# Changing a nanobody against a DUF47 family protein, one residue at a time

The target is a DUF47 family protein from Desulfurococcaceae.

Target sequence: MSLWTWVSRRRREDLLKFYVEHVDYVGKVVEESKRVVDELVVGNAELVATHWNSVFELEKRADDVKRRILAELASEAFHPIDREEIVRLVLTTDDVAAYAKAWSRRAVLYLPERVPEGIGRILKEMASKVVEAVRYMKKAAEHLPKDPRSVLEIANSIESLEEEVDDLRHDVFREILKFCERSKVSSCLLLKEIMDSIENAADRCEDVADVLRGIALLGI

Starting nanobody, numbered sequentially along the chain: QVQLQESGGGLVQAGGSLRLSCAASGSFSEIVKTDWDRQAPGKQRELVATINLFDVTEYADSVKGRFTISRDNAKNTVYLQMNSLKPEDTAVYYCNALIMDYRGGVFAYWGQGTQVTVSS

Every structure and binding outcome here comes from computation, not from experiment.

## Step 1: R103L

Replacing Arg103 in the nanobody's CDR3 loop with leucine leaves predicted affinity about the same. The arginine forms a salt bridge with the target's Glu57, while leucine only grazes the target's Phe56. That charge pair therefore seems dispensable. The starting design remains the template, the design on which the next change is made.

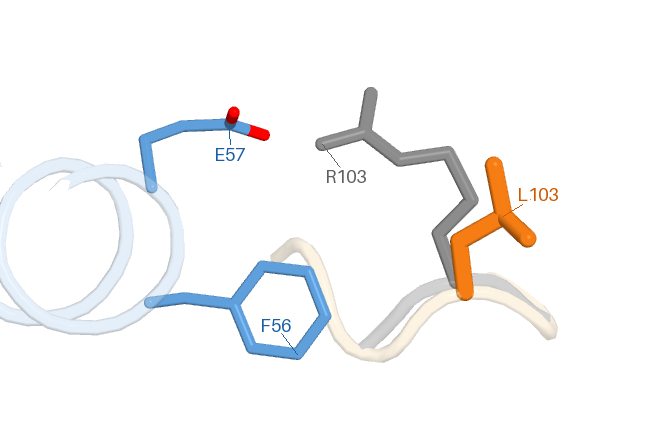
R103L beside Phe56 and Glu57, with the old side chain in gray, the new one in orange and target residues in blue. These views use one predicted model apiece and draw its polar contacts as dashes; the text goes by what most predictions agree on, which may be fewer bonds.

## Step 2: N52I

With isoleucine in place of Asn52 in CDR2, the nanobody is predicted to bind far worse. Asn52 hydrogen-bonds to the backbone of the target's Leu111 and rests against neighboring Pro112. The variant cannot be placed reliably on the target, plausibly because a hydrocarbon side chain cannot make that bond. The change is dropped.

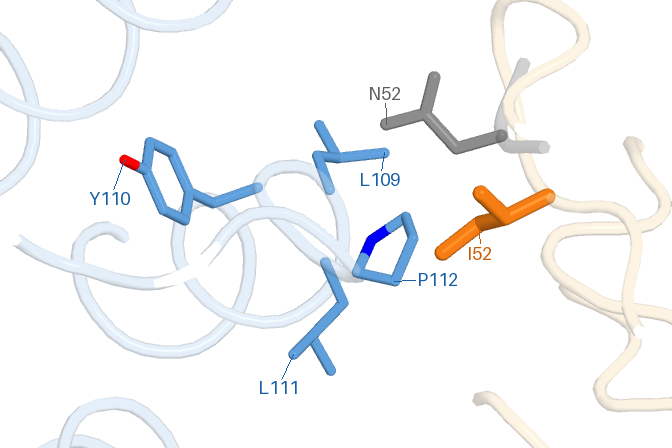
N52I with the target stretch from Leu109 to Pro112.

## Step 3: V32A

Trimming Val32 in CDR1 to alanine is predicted to be very harmful. Valine makes a hydrophobic contact with the target's Val108, which alanine may be too short to reach, although the variant's binding position is too uncertain to confirm this. Valine stays.

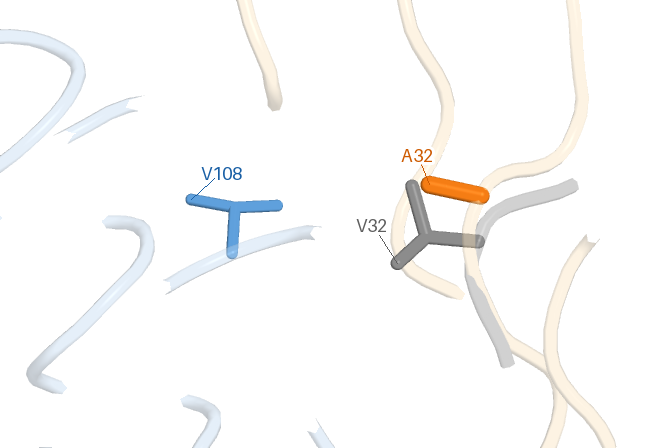
V32A next to the target's Val108.

## Step 4: V32L

Leucine at the same position makes little difference to predicted affinity. It trades valine's firm contact with the target's Val108 for glancing ones with Val108 and Leu109. Elsewhere, the nanobody's Lys33 gains the target's Leu111, while its Phe107 loses the target's Asn53. The shifts appear to balance, and the template is unchanged.

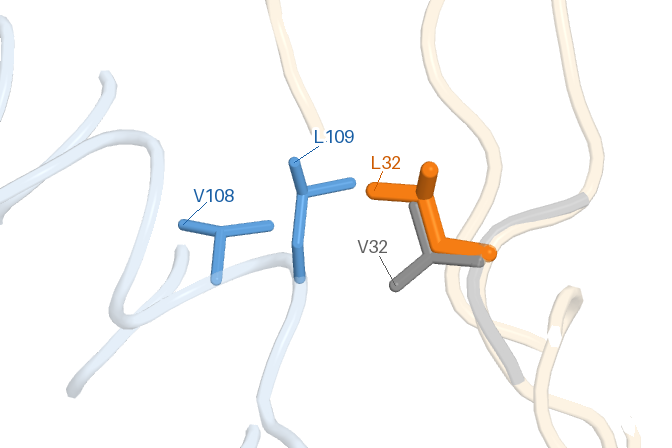
V32L with the target's Val108 and Leu109.

## Step 5: F54I

Predicted affinity is much lower when Phe54 in CDR2 becomes isoleucine. The phenyl ring lies across the target's Leu109, Ser186 and Leu190, and the variant finds no convincing binding position. A smaller, branched side chain probably cannot cover this patch, so the template keeps its ring.

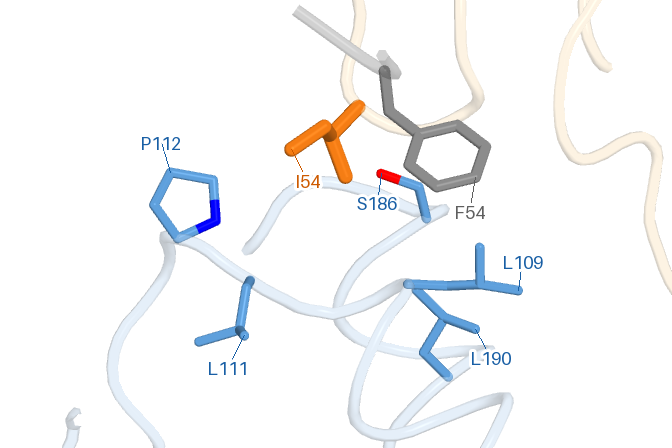
F54I among the target's Leu109, Leu111, Pro112, Ser186 and Leu190.

## Step 6: N52Q

Lengthening the nanobody's Asn52 to glutamine gives a design predicted to bind far worse, and it is discarded. There is no trustworthy model of its contacts. Glutamine keeps the amide but holds it one carbon farther out, which suggests that the hydrogen bond to the target's Leu111 backbone depends on reach as well as polarity.

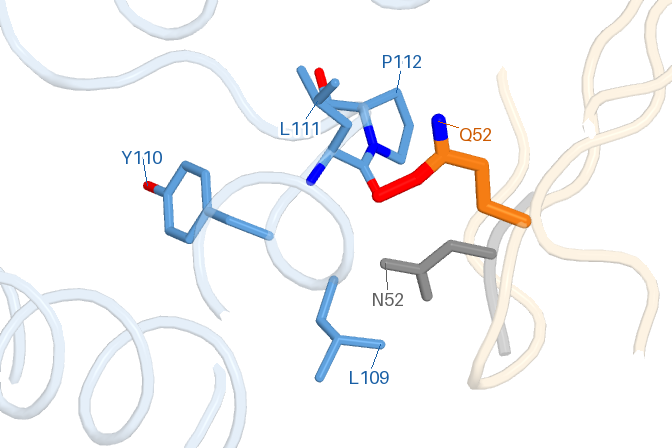
N52Q beside the target's Leu109, Tyr110, Leu111 and Pro112.

## Step 7: V32I

With isoleucine replacing Val32, the nanobody is predicted to bind better. Ile32 keeps the contact with the target's Val108, and the nanobody's Leu53 now meets the target's Leu109. Unlike leucine, isoleucine adds a carbon while keeping valine's branch near the backbone, a shape that may fit this helix more snugly. V32I enters the template.

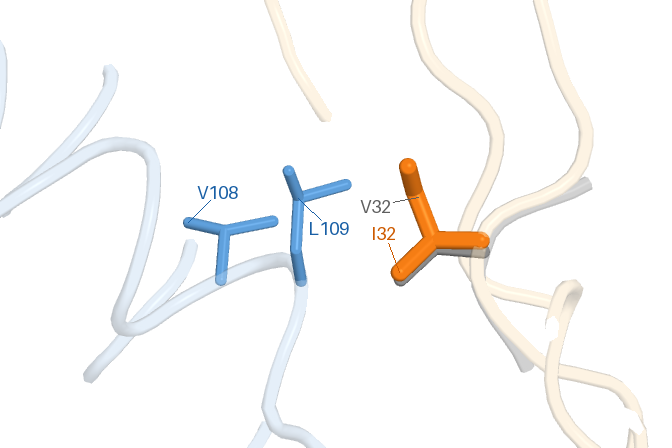
V32I with the target's Val108 and Leu109.

## Step 8: V106L

Changing Val106 in CDR3 to leucine is predicted to be harmless, but no real help. Both residues sit against the target's Ala49 and Trp52 and make a backbone hydrogen bond to its Asn53. Leucine also reaches the target's Val108, and the nanobody's Met100 settles against Trp52. The contacts do not explain why this brings no gain. Valine is retained.

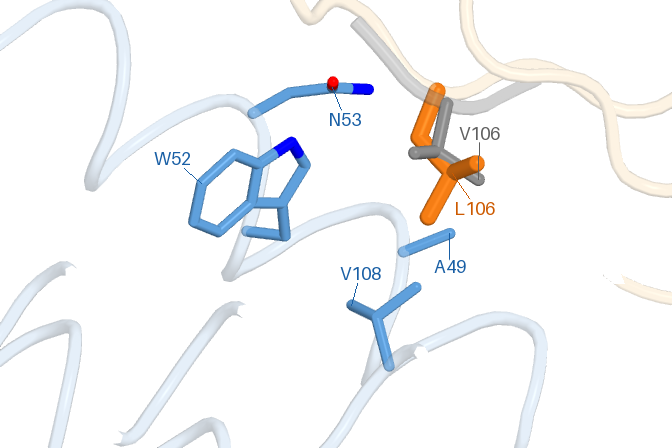
V106L among the target's Ala49, Trp52, Asn53 and Val108.

## Step 9: K33Y

Swapping Lys33 in CDR1 for tyrosine raises predicted affinity. Lysine leans only on the target's Pro112, whereas tyrosine also covers Ala45 and Leu111. This nonpolar patch probably suits a ring better than a flexible, charged chain.

Nearby, the nanobody's Ile32, Val56 and Val106 pick up the target's Leu109, Glu113 and Val108, respectively. Its Asn52 slips from the target's Pro112, and its Leu53 from Leu109. K33Y is carried forward.

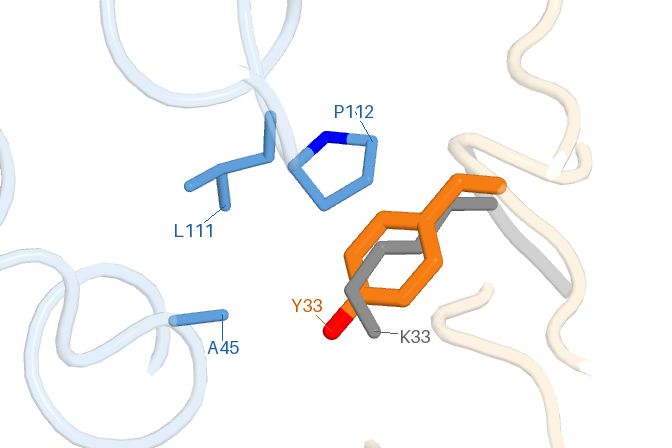
K33Y with the target's Ala45, Leu111 and Pro112.

## Step 10: M100F

Phenylalanine in place of Met100 in CDR3 is predicted to bind about as well as the template. Methionine here only skims the target's Trp52, Arg105 and Val108, and the ring presses more closely on them. However, the nanobody's Ile32 loses the target's Leu109, which may offset any benefit. The change is not adopted.

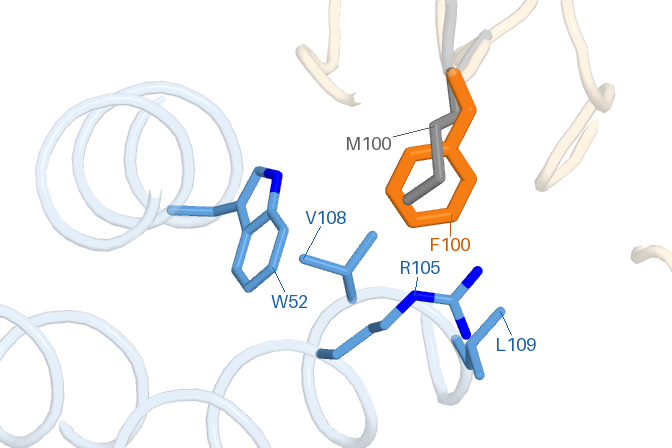
M100F near the target's Trp52, Arg105, Val108 and Leu109.

## Step 11: V106A

Cutting the nanobody's Val106 back to alanine sharply lowers predicted affinity. Valine occupies the space between the target's Ala49, Trp52 and Val108, and without it no dependable binding arrangement emerges. Alanine could in principle keep the backbone hydrogen bond, so lost hydrophobic bulk is the likelier cause, consistent with leucine being tolerated. Valine stays.

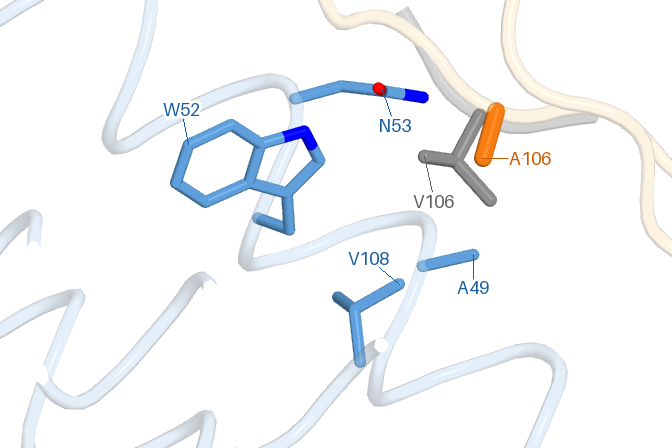
V106A laid onto the earlier design's pose, with the target's Ala49, Trp52, Asn53 and Val108.

## Step 12: F54L

The nanobody is predicted to bind worse with leucine instead of Phe54. Leucine holds on to the target's Ser186 but gives up Leu109 and Leu190, and the nanobody's Ile32 also loses Leu109. The penalty is milder than with isoleucine, yet both results suggest that this patch needs a broad, flat ring. The change is set aside.

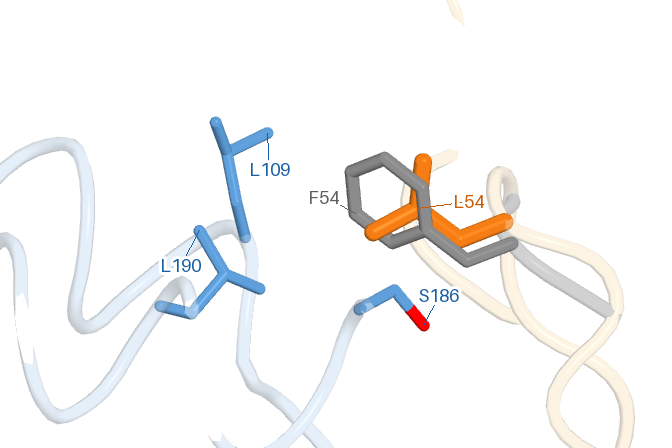
F54L with the target's Leu109, Ser186 and Leu190.

## Step 13: I32T

Turning the nanobody's Ile32 into threonine is predicted to be harmful. Close contacts with the target's Val108 and Leu109 give way to faint ones with Val108 and Leu111. Threonine also branches near the backbone, but it is smaller and carries a hydroxyl, probably a poor match for these oily neighbors. Ile32 remains.

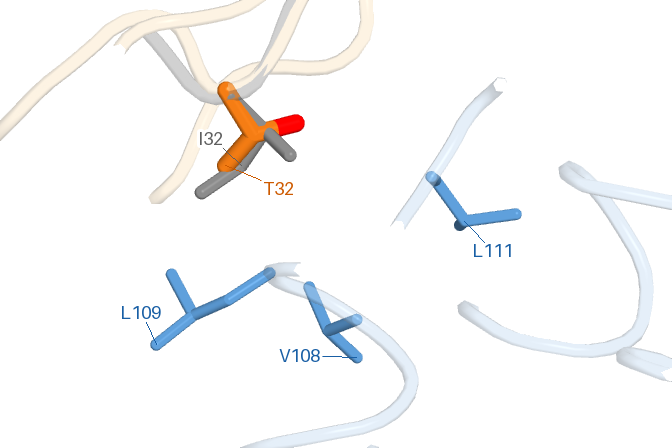
I32T beside the target's Val108, Leu109 and Leu111.

## Step 14: R103V

Predicted affinity is essentially unchanged when the nanobody's Arg103 becomes valine. In this template the arginine already lacks its salt bridge, and either residue merely brushes the target's Phe56. The nanobody's Val56 loses the target's Glu113 at no apparent cost. The template stays as it is.

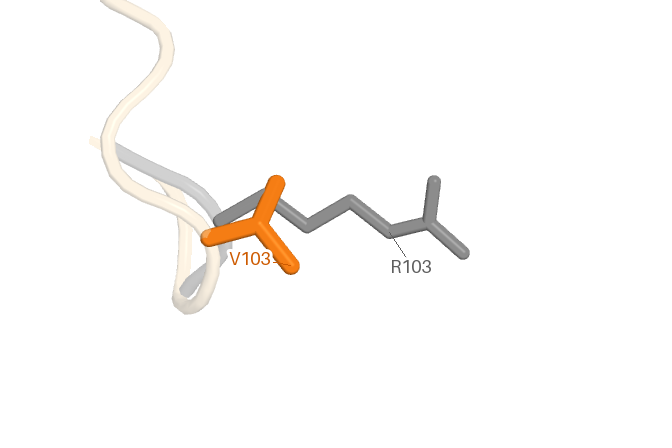
R103V, with no target residue close enough to be drawn.

## Step 15: G105L

Replacing Gly105 in CDR3 with leucine is predicted to be helpful. Glycine, lacking a side chain, hardly reaches the target's Asn53, while leucine lies against both Asn53 and Phe56. The nanobody's Leu98 also gains the target's Ala49.

Covering more of this helix seems to outweigh the contacts that the nanobody's Ile32, Val56 and Val106 lose with the target's Leu109, Glu113 and Val108. G105L joins the template.

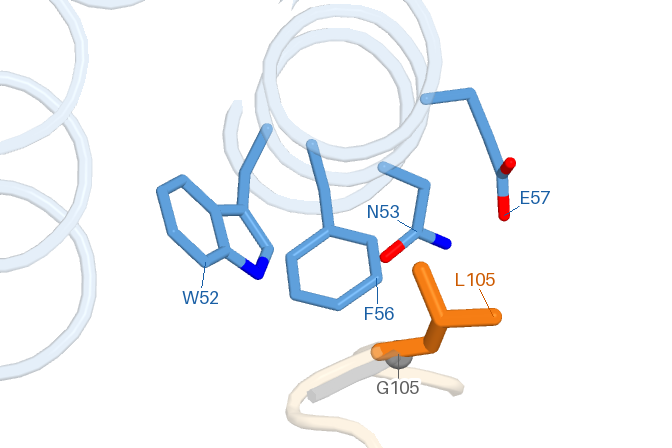
G105L with the target's Trp52, Asn53, Phe56 and Glu57.

## Step 16: Y33I

Exchanging the nanobody's Tyr33 for isoleucine is predicted to be roughly neutral. Isoleucine meets the same target residues, Ala45, Leu111 and Pro112, suggesting that nonpolar coverage matters more here than aromaticity. The nanobody's Asn52 and Val56 gain Pro112 and its Leu53 gains the target's Leu109, while its Phe54 loses the target's Leu190. Tyrosine is kept.

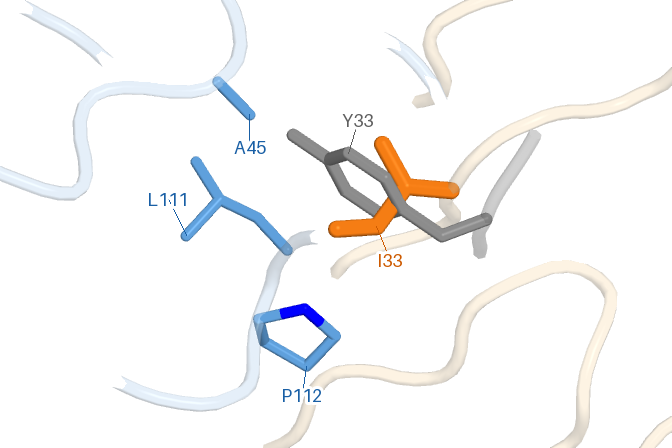
Y33I with the target's Ala45, Leu111 and Pro112.

## The final design

The best design is the template from step 15, carrying V32I, K33Y and G105L. It is predicted to bind far better than the starting nanobody, and its interface is modelled with confidence.

Final sequence: QVQLQESGGGLVQAGGSLRLSCAASGSFSEIIYTDWDRQAPGKQRELVATINLFDVTEYADSVKGRFTISRDNAKNTVYLQMNSLKPEDTAVYYCNALIMDYRGLVFAYWGQGTQVTVSS

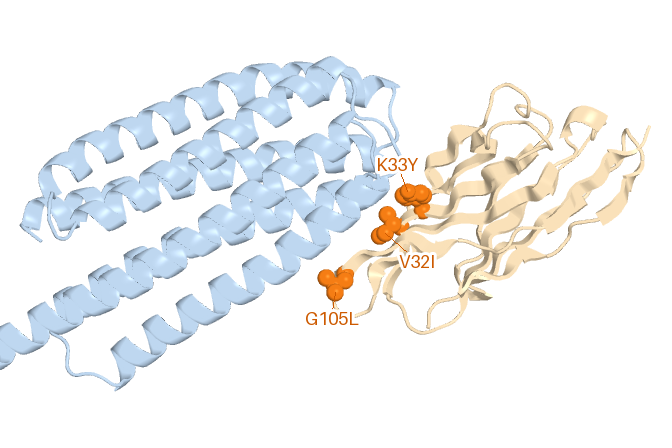
The final complex, with the target in pale blue, the nanobody in pale orange and the side chains changed from the start as orange spheres.

## What this target wants from a binder

The predictions favor well-fitted hydrophobic side chains around a precise polar contact. In CDR1, that means isoleucine at position 32 against the target's Val108, and tyrosine or isoleucine at 33 over its Ala45, Leu111 and Pro112. In CDR2, they favor keeping Asn52 for its hydrogen bond to the target's backbone, and Phe54 to span the target's Leu109, Ser186 and Leu190. In CDR3, they favor leucine at 105 and valine or leucine at 106, along the target helix from Ala49 to Phe56.

The changes to avoid, by these predictions, are alanine at nanobody positions 32 or 106, threonine at 32, leucine or isoleucine at 54, and isoleucine or even the closely related glutamine at 52. The charge at 103 appears optional, and extra bulk at 100 or 106 adds contact without raising predicted affinity.